# Substitutions in a minibinder against the thioesterase YigI

The starting design was a helical minibinder of 86 residues, and modelling could not place it reliably on its target, the bacterial medium/long-chain acyl-CoA thioesterase YigI. All structures here were computed, so every effect on binding is a prediction rather than a measurement.

Target sequence: MPKSYLKAVLKPGQCANLLLKTLGGRVEFARDGLAEIRIPASPDLCQGGGLIGGGVLATAADEAMAHAVLSCLEPDVYTVTLDMNIRYLRAVRSSSGGEILARASLVKKGRSVMVAGADVLDDGERLVAIASATFLVTPKTS

Starting binder sequence: MRLNLSPEELREILEALRAAGGDPERARRLERALRGVERARNSGDYSAAARRFRAELFVLDRNIVRQGRRVRSARARALIRRVMAP

Computed backbone of the complex, before any changes:
Amino acid sequence: MPKSYLKAVLKPGQCANLLLKTLGGRVEFARDGLAEIRIPASPDLCQGGGLIGGGVLATAADEAMAHAVLSCLEPDVYTVTLDMNIRYLRAVRSSSGGEILARASLVKKGRSVMVAGADVLDDGERLVAIASATFLVTPKTS
Amino acid sequence: MRLNLSPEELREILEALRAAGGDPERARRLERALRGVERARNSGDYSAAARRFRAELFVLDRNIVRQGRRVRSARARALIRRVMAP
């Protein structure tokens, strides 16, 4: 259930979203079609060239958009990502104590399909990526 | 929902976003949403007004970030976070 999941994932030390836990990240909030995800700019998340991996940024964006969508779903509905696009605007270096922020909003709420967008920012609050995605929503009772 | 900010604190947010170079049309939308919250403070419409304010705040703050700018006031940034993630 989206509301039960959202309560669990917002708790410190959460185990409801193991992908975020593995990345050391957290859901800052998810409500009213808005969400923010924070992930540490850790050396452990760097790709072979020493920059935070593009896949990490994409994961942050996708999670933020998915949580924005989940914040608007009825208890008996679930969702999956259908497609996502991301444009990388700025390289991100690891930093001690620094964080990557993905913030997302619901753009369109359809009956079966939702559209969301996200911005990804580095610790200096500079825009490092922009993304959009579509999500399929499915009633469980059909 | 309640924003748990005074009218003065909400105005402080609006002015900080204007000072940071936020798009004037979006700033007007945020101001209209602010007046909506003020009008609804003693009515059943408060929660809807608060959600509209939060949505317009998010859009204007995003507009500033997309310009490569930021709200400079640490106090205003803290107030914005209280609206977004209470």

Each trial made substitutions in the binder and was compared with the baseline, the best design up to that point.

## Trial 1: L57->A

L57 lay in helix 3, with no assignable contacts because the starting pose was uncertain. Alanine was predicted to be beneficial and entered the baseline. The binder now settled with helix 3 against the target's strands, although A57 itself made no consistent contact. The effect may have been indirect, perhaps through the packing of the helices.

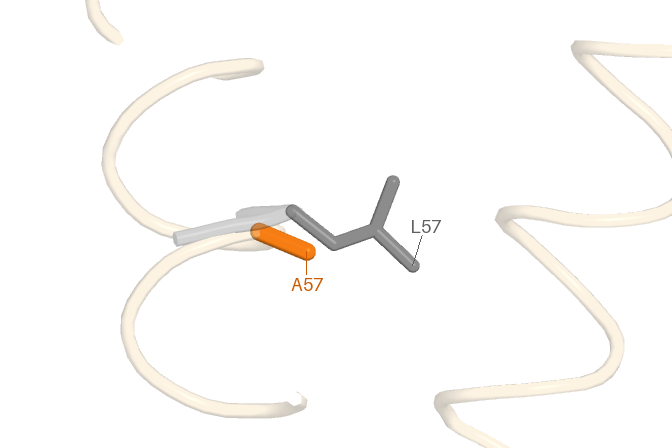
Binder substitution L57->A, with the old side chain gray and the new one orange; target residues, blue in close-ups, are too distant to appear here. These views use one predicted model apiece and draw its polar contacts as dashes; only those that persist from model to model count as bonds in the text.

## Trial 2: F58->W

F58, in helix 3, rested against target F29, L34, E36, R103, A104 and S105. Tryptophan was predicted to be deleterious. The variant had no dependable pose, suggesting that the larger ring fitted this patch poorly despite being aromatic.

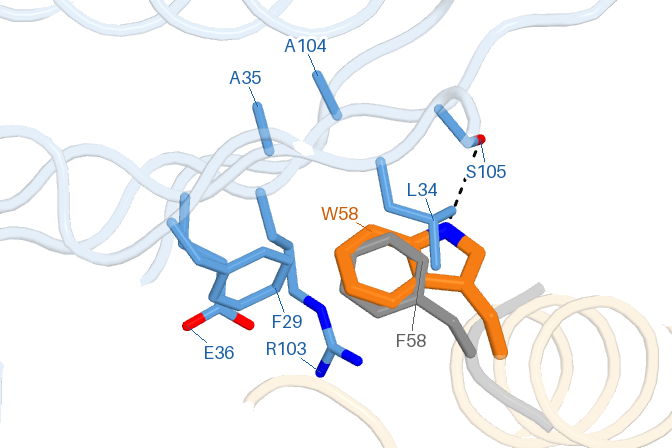
F58->W among target F29, L34, E36, R103 and S105.

## Trial 3: F58->M/R62->Q

F58 covered the patch around target L34. Binder R62, a helical turn away, touched target R103 and A118, hydrogen-bonded to S105 and formed a salt bridge with D119. The pair was predicted to be strongly deleterious, and the binder lost its defined placement. An aromatic ring and a positive charge had gone together, so neither could be singled out.

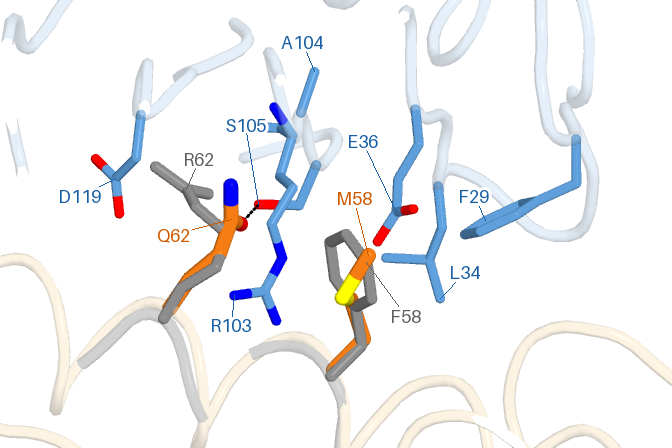
F58->M/R62->Q with target F29, L34, R103, S105 and D119.

## Trial 4: F58->R/D61->Y

In helix 3, F58 lay against target F29, L34 and R103, while D61 formed a salt bridge with that same arginine. Replacing both was predicted to be strongly deleterious. No reliable pose emerged. A positive charge beside target R103 may have been unfavorable, but its effect could not be separated from that of the tyrosine.

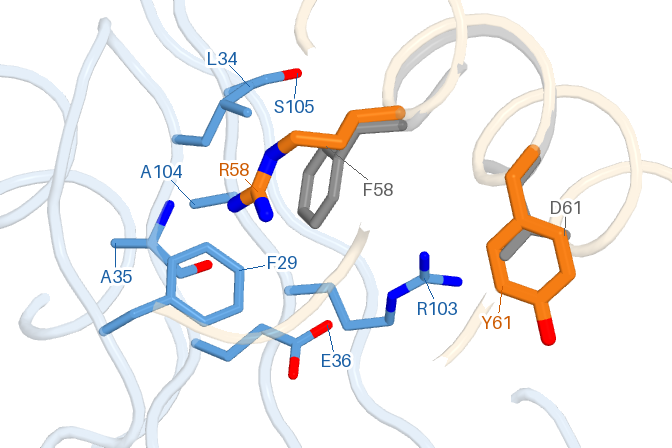
F58->R/D61->Y, laid onto the earlier design's pose, with target F29, L34, E36 and R103.

## Trial 5: R62->L

This time R62, the partner of target S105 and D119, was replaced alone. Leucine was predicted to be strongly deleterious, leaving the binder's position unresolved. Its side chain can supply neither a hydrogen bond nor a salt bridge, which probably made it a poor match for this polar spot.

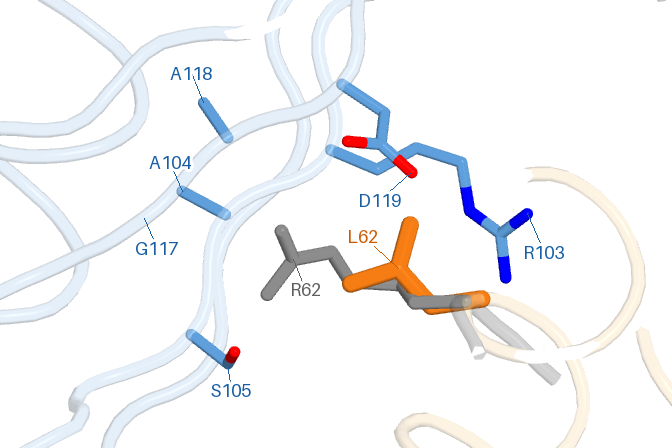
R62->L near target R103, S105, A118 and D119.

## Trial 6: F58->A

The F58 ring, which lay across target F29, L34 and the stretch from R103 to S105, was cut back to a methyl group. This was predicted to be strongly deleterious, and the binder no longer docked in a defined way. Taken with the tryptophan result, this suggested that the patch needed filling by a side chain of about phenylalanine's size and shape.

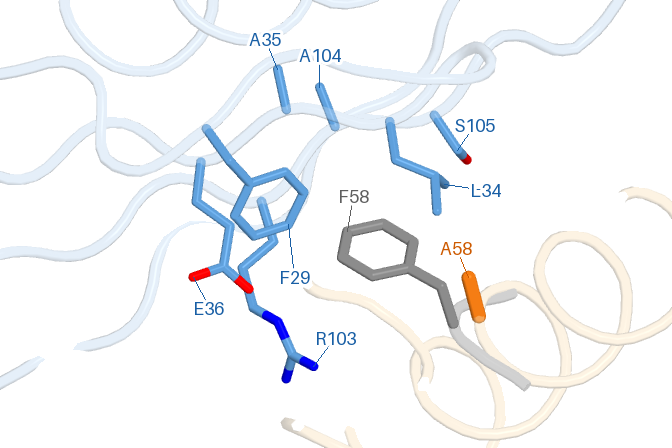
F58->A with target F29, L34, E36, R103 and S105.

## Trial 7: R51->D/R54->K

Earlier in helix 3, R51 touched target D32, while R54 formed a salt bridge with it and lay against the like-charged target R31. The double substitution was predicted to be strongly deleterious. Its pose was too uncertain to give contacts. Aspartate may have repelled target D32, and lysine may have lacked arginine's reach and hydrogen-bonding geometry.

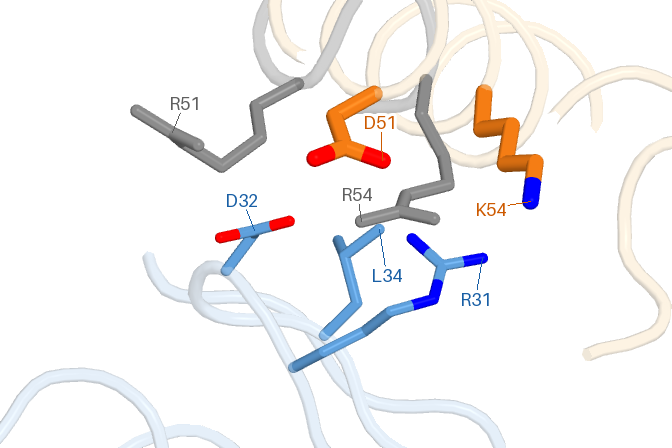
R51->D/R54->K beside target R31, D32 and L34.

## Trial 8: D61->W

D61, in helix 3, was paired by charge with target R103. Tryptophan was predicted to be strongly beneficial and was carried forward. W61 lay against target R103 and L121. An indole ring can cover both an arginine side chain and a leucine, which plausibly outweighed the lost salt bridge.

Contacts also shifted elsewhere. Binder M1 reached target R31 and D32, and binder R54 drew away from target R31. Binder R51 came near that arginine and lost its close packing with target D32.

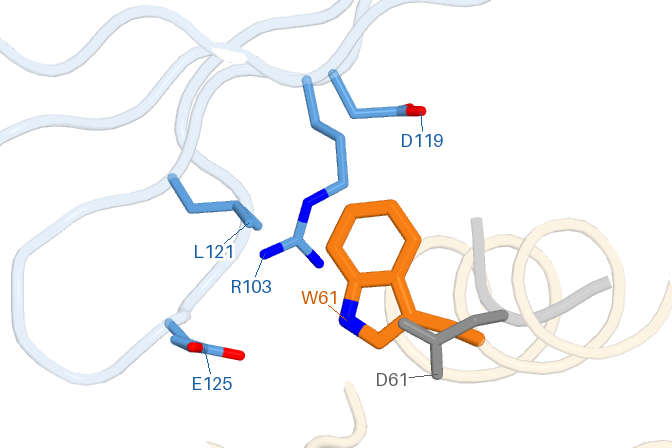
D61->W with target R103, D119, L121 and E125.

## Trial 9: I13->V/A55->M

Neither I13 in helix 1 nor A55 in helix 3 touched the target consistently. Together the substitutions were predicted to be beneficial, and both joined the baseline. M55 reached target L34, binder R51 regained its packing with target D32, and V13 stayed out of the interface. The added hydrophobic contact was a plausible cause, although neither substitution was tested alone.

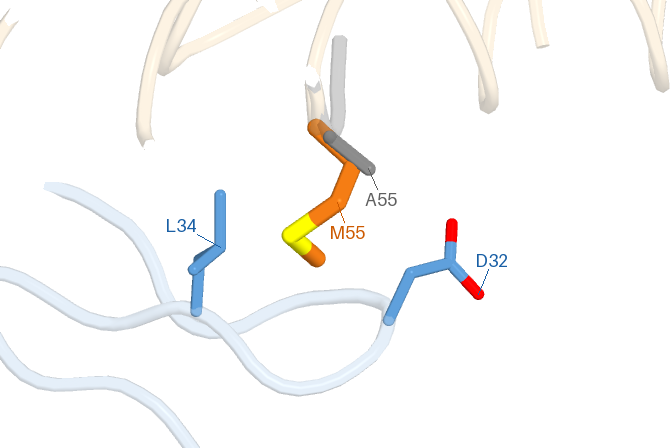
A55->M beside target D32 and L34.

## Trial 10: M55->I/R62->Y

In this baseline, M55 touched target L34, and R62 hydrogen-bonded to target S105 while resting against D119. Changing both was predicted to be strongly deleterious. The binder could not be placed with confidence, as with the earlier replacements of R62. Losing that arginine was a likely cause, though the shorter, branched isoleucine might have contributed.

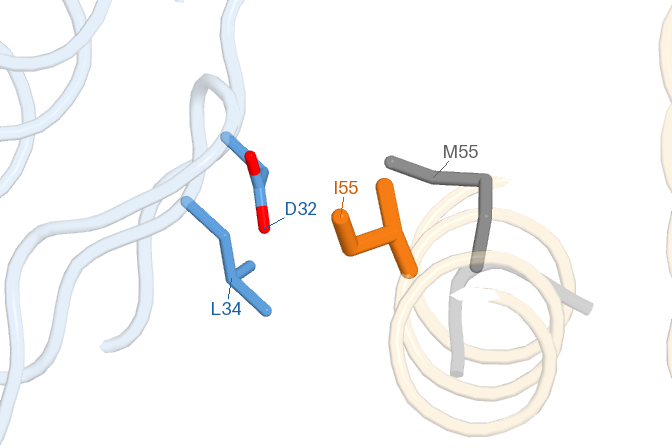
M55->I next to target D32 and L34.

## Trial 11: Y46->E/Q67->S

Y46 and Q67, toward opposite ends of helix 3, had no regular partners on the target. The pair was predicted to be neutral and was not kept. Neither new residue engaged the target, and binder R51 lost its packing against target D32 at no evident cost.

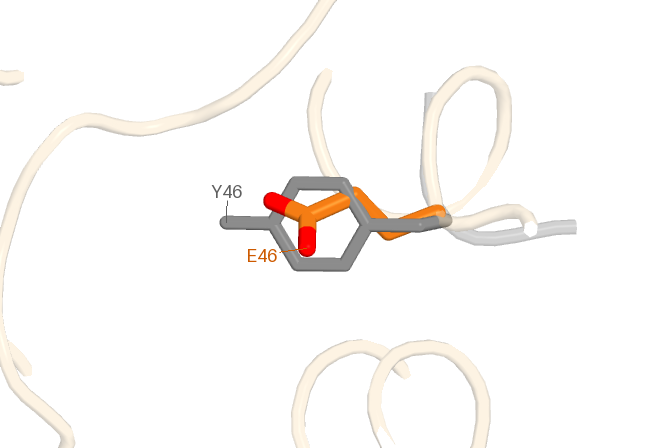
Y46->E, with no target residue near enough to draw.

## Trial 12: Y46->E/V83->A

Y46 was now changed along with V83 in helix 4, which also lacked a lasting target contact. This combination was predicted to be deleterious. Both new residues stayed off the target, but the interface rearranged. Target D32 lost its contact with binder M1, and its salt bridge passed from binder R51 to R54, which also took over the position near target R31. Binder R66 met target I130. The contacts did not show why these substitutions caused such a shift.

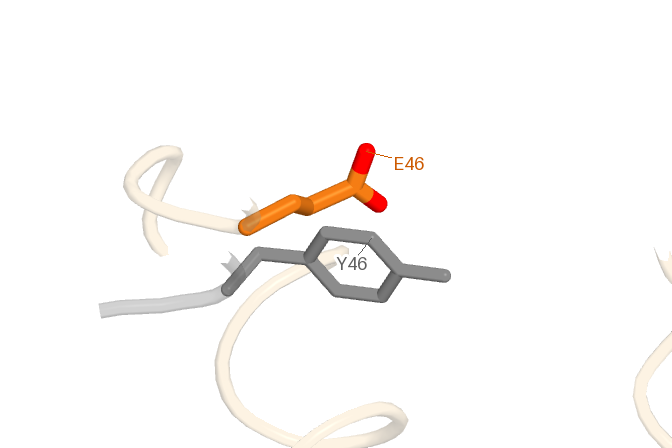
Y46->E, with no target residue within drawing distance.

## Trial 13: R51->D

R51 formed a salt bridge with target D32 and sat close to target R31. Reversing its charge was predicted to be deleterious. D51 now lay near the equally negative target D32, while binder M1 lost target R31 and binder M84 gained target R103. Trading attraction for repulsion was the likely reason, consistent with trial 7.

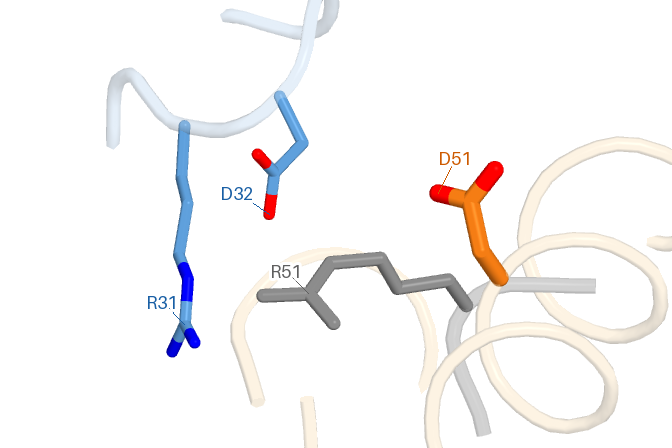
R51->D beside target R31 and D32.

## Trial 14: I64->V

I64 belonged to helix 3 but made no persistent contact with the target. Valine was predicted to be neutral, so the baseline stood. V64 also had no target partner, and the binder apparently tolerated the slightly smaller side chain.

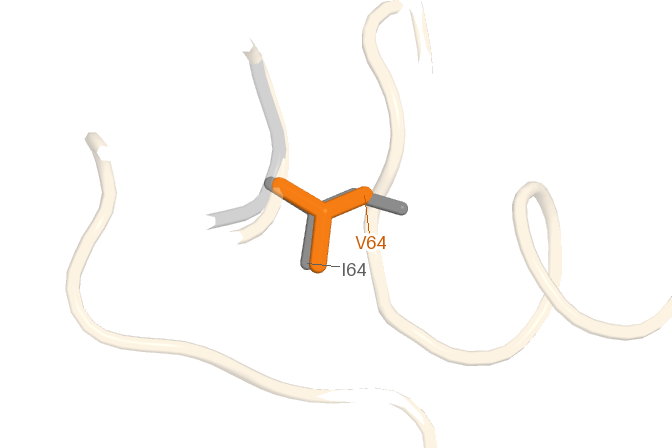
I64->V, with no target residue close enough to show.

## Trial 15: F58->I/M84->R

F58 touched target L34, R103 and S105, and M84 in helix 4 leaned on target F29. The two substitutions were predicted to be strongly deleterious, and no convincing pose remained. Isoleucine probably could not stand in for the flat ring, and arginine brought charge to a nonpolar contact. Either or both could have been responsible.

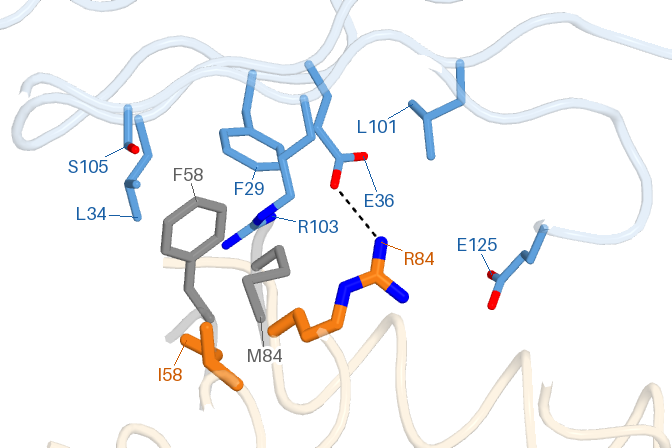
F58->I/M84->R with target F29, L34, E36, R103 and S105.

## Trial 16: W61->Q

W61 spanned target R103 and L121. Glutamine in its place was predicted to be strongly deleterious. Q61 still touched target R103 but no longer reached L121. Among other shifts, binder M1 left target R31 and D32, binder R54 paired with target D32, and binder V65 met target L127. Since both aspartate and glutamine fared much worse than tryptophan, a broad ring extending to the leucine appeared to matter.

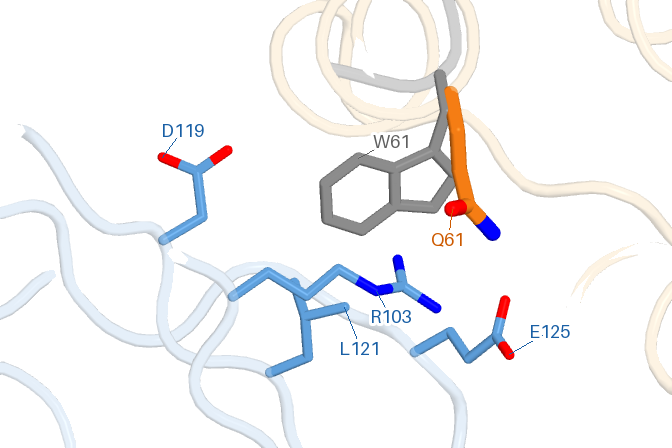
W61->Q with target R103, D119, L121 and E125.

## Trial 17: Q67->S

Q67, a helix 3 residue without a stable target contact, was changed on its own. Serine was predicted to be neutral and was not adopted. It too stayed clear of the target, in agreement with trial 11.

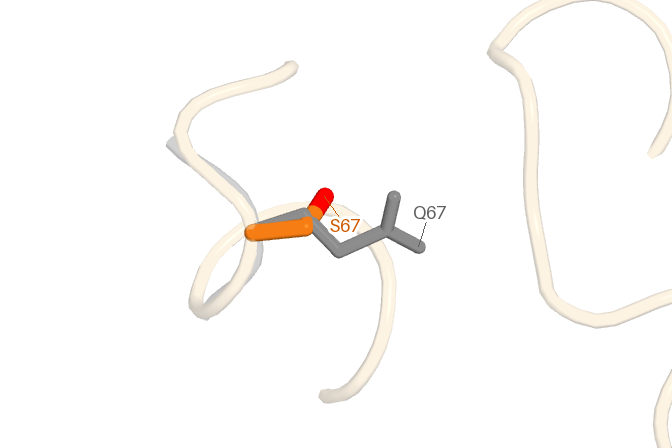
Q67->S, too far from the target for any of its residues to be drawn.

## Trial 18: R70->M

R70, in the loop after helix 3, hydrogen-bonded to the backbone of target G124 and lay against the like-charged target R126. The substitution was predicted to be neutral, and arginine was retained. M70 only grazed target G124 and E125. Binder R77 gained a salt bridge with target E125, while binder V65 lost target L121. The new pairing and reduced repulsion may have offset the lost contacts.

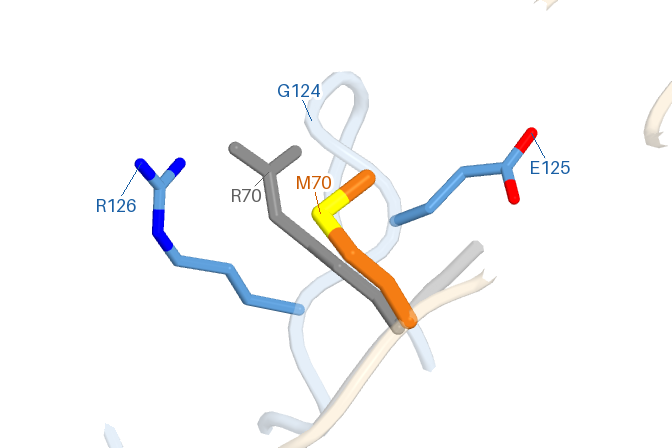
R70->M beside target G124, E125 and R126.

## Trial 19: V83->A

V83, which had no consistent target partner, was shortened without any other substitution. Alanine was predicted to be neutral, leaving the baseline unchanged. A83 remained off the target. Binder R77 and M84 gained contacts with target G124 and R103, respectively, and binder R51 lost its packing with target D32. The setback in trial 12 therefore seemed to depend on combining V83->A with Y46->E, although the latter was never tested alone.

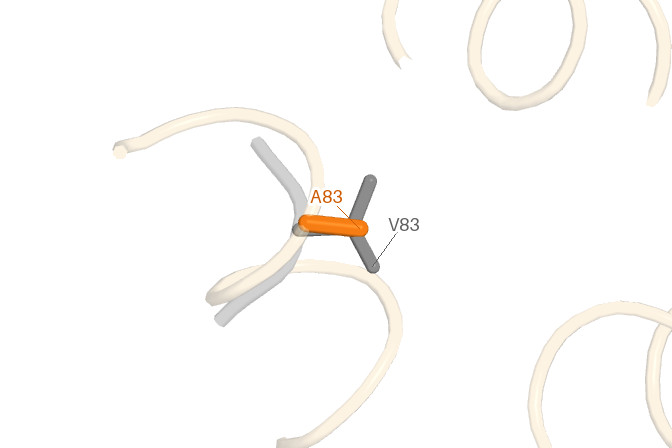
V83->A, with no target residue near enough to appear.

## The final design: I13->V/A55->M/L57->A/D61->W

The best design overall was the baseline established in trial 9. Relative to the start, its four substitutions together were predicted to be strongly beneficial, and its interface was modelled with confidence.

Final binder sequence: MRLNLSPEELREVLEALRAAGGDPERARRLERALRGVERARNSGDYSAAARRFRMEAFVLWRNIVRQGRRVRSARARALIRRVMAP

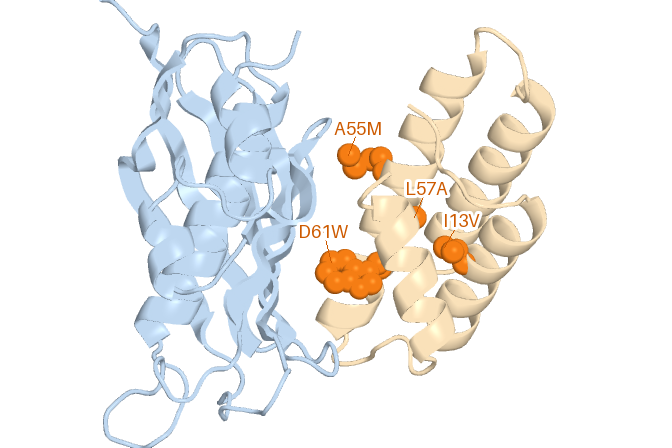
The whole final complex, with the target pale blue, the binder pale orange and the side chains changed by I13->V/A55->M/L57->A/D61->W as orange spheres.

## What this target wants from a binder

The predictions favored a helix laid across the target's strands, with binder positions 58, 61 and 62 carrying the interface. Position 58 favored phenylalanine against target L34, R103 and S105. Position 61 favored a large aromatic, tryptophan, covering target R103 and L121. Position 62 favored arginine, a long, positive hydrogen-bond donor beside target S105 and D119.

Around this center, the predictions favored a positive residue at binder position 51 facing target D32, a small residue at 57 and, less certainly, methionine at 55 against target L34. Binder R54 hydrogen-bonded to the backbone of target R31, binder R66 paired with target D119, and binder M84 and A85 lay on target F29, but their individual contributions were not isolated.

The predictions argued against enlarging or shrinking binder F58, placing a smaller polar residue at 61, replacing R62, or setting an acidic residue opposite target D32. Binder positions 64, 67, 70 and 83 tolerated the single substitutions tried, though a substitution tolerated alone was not always harmless in combination.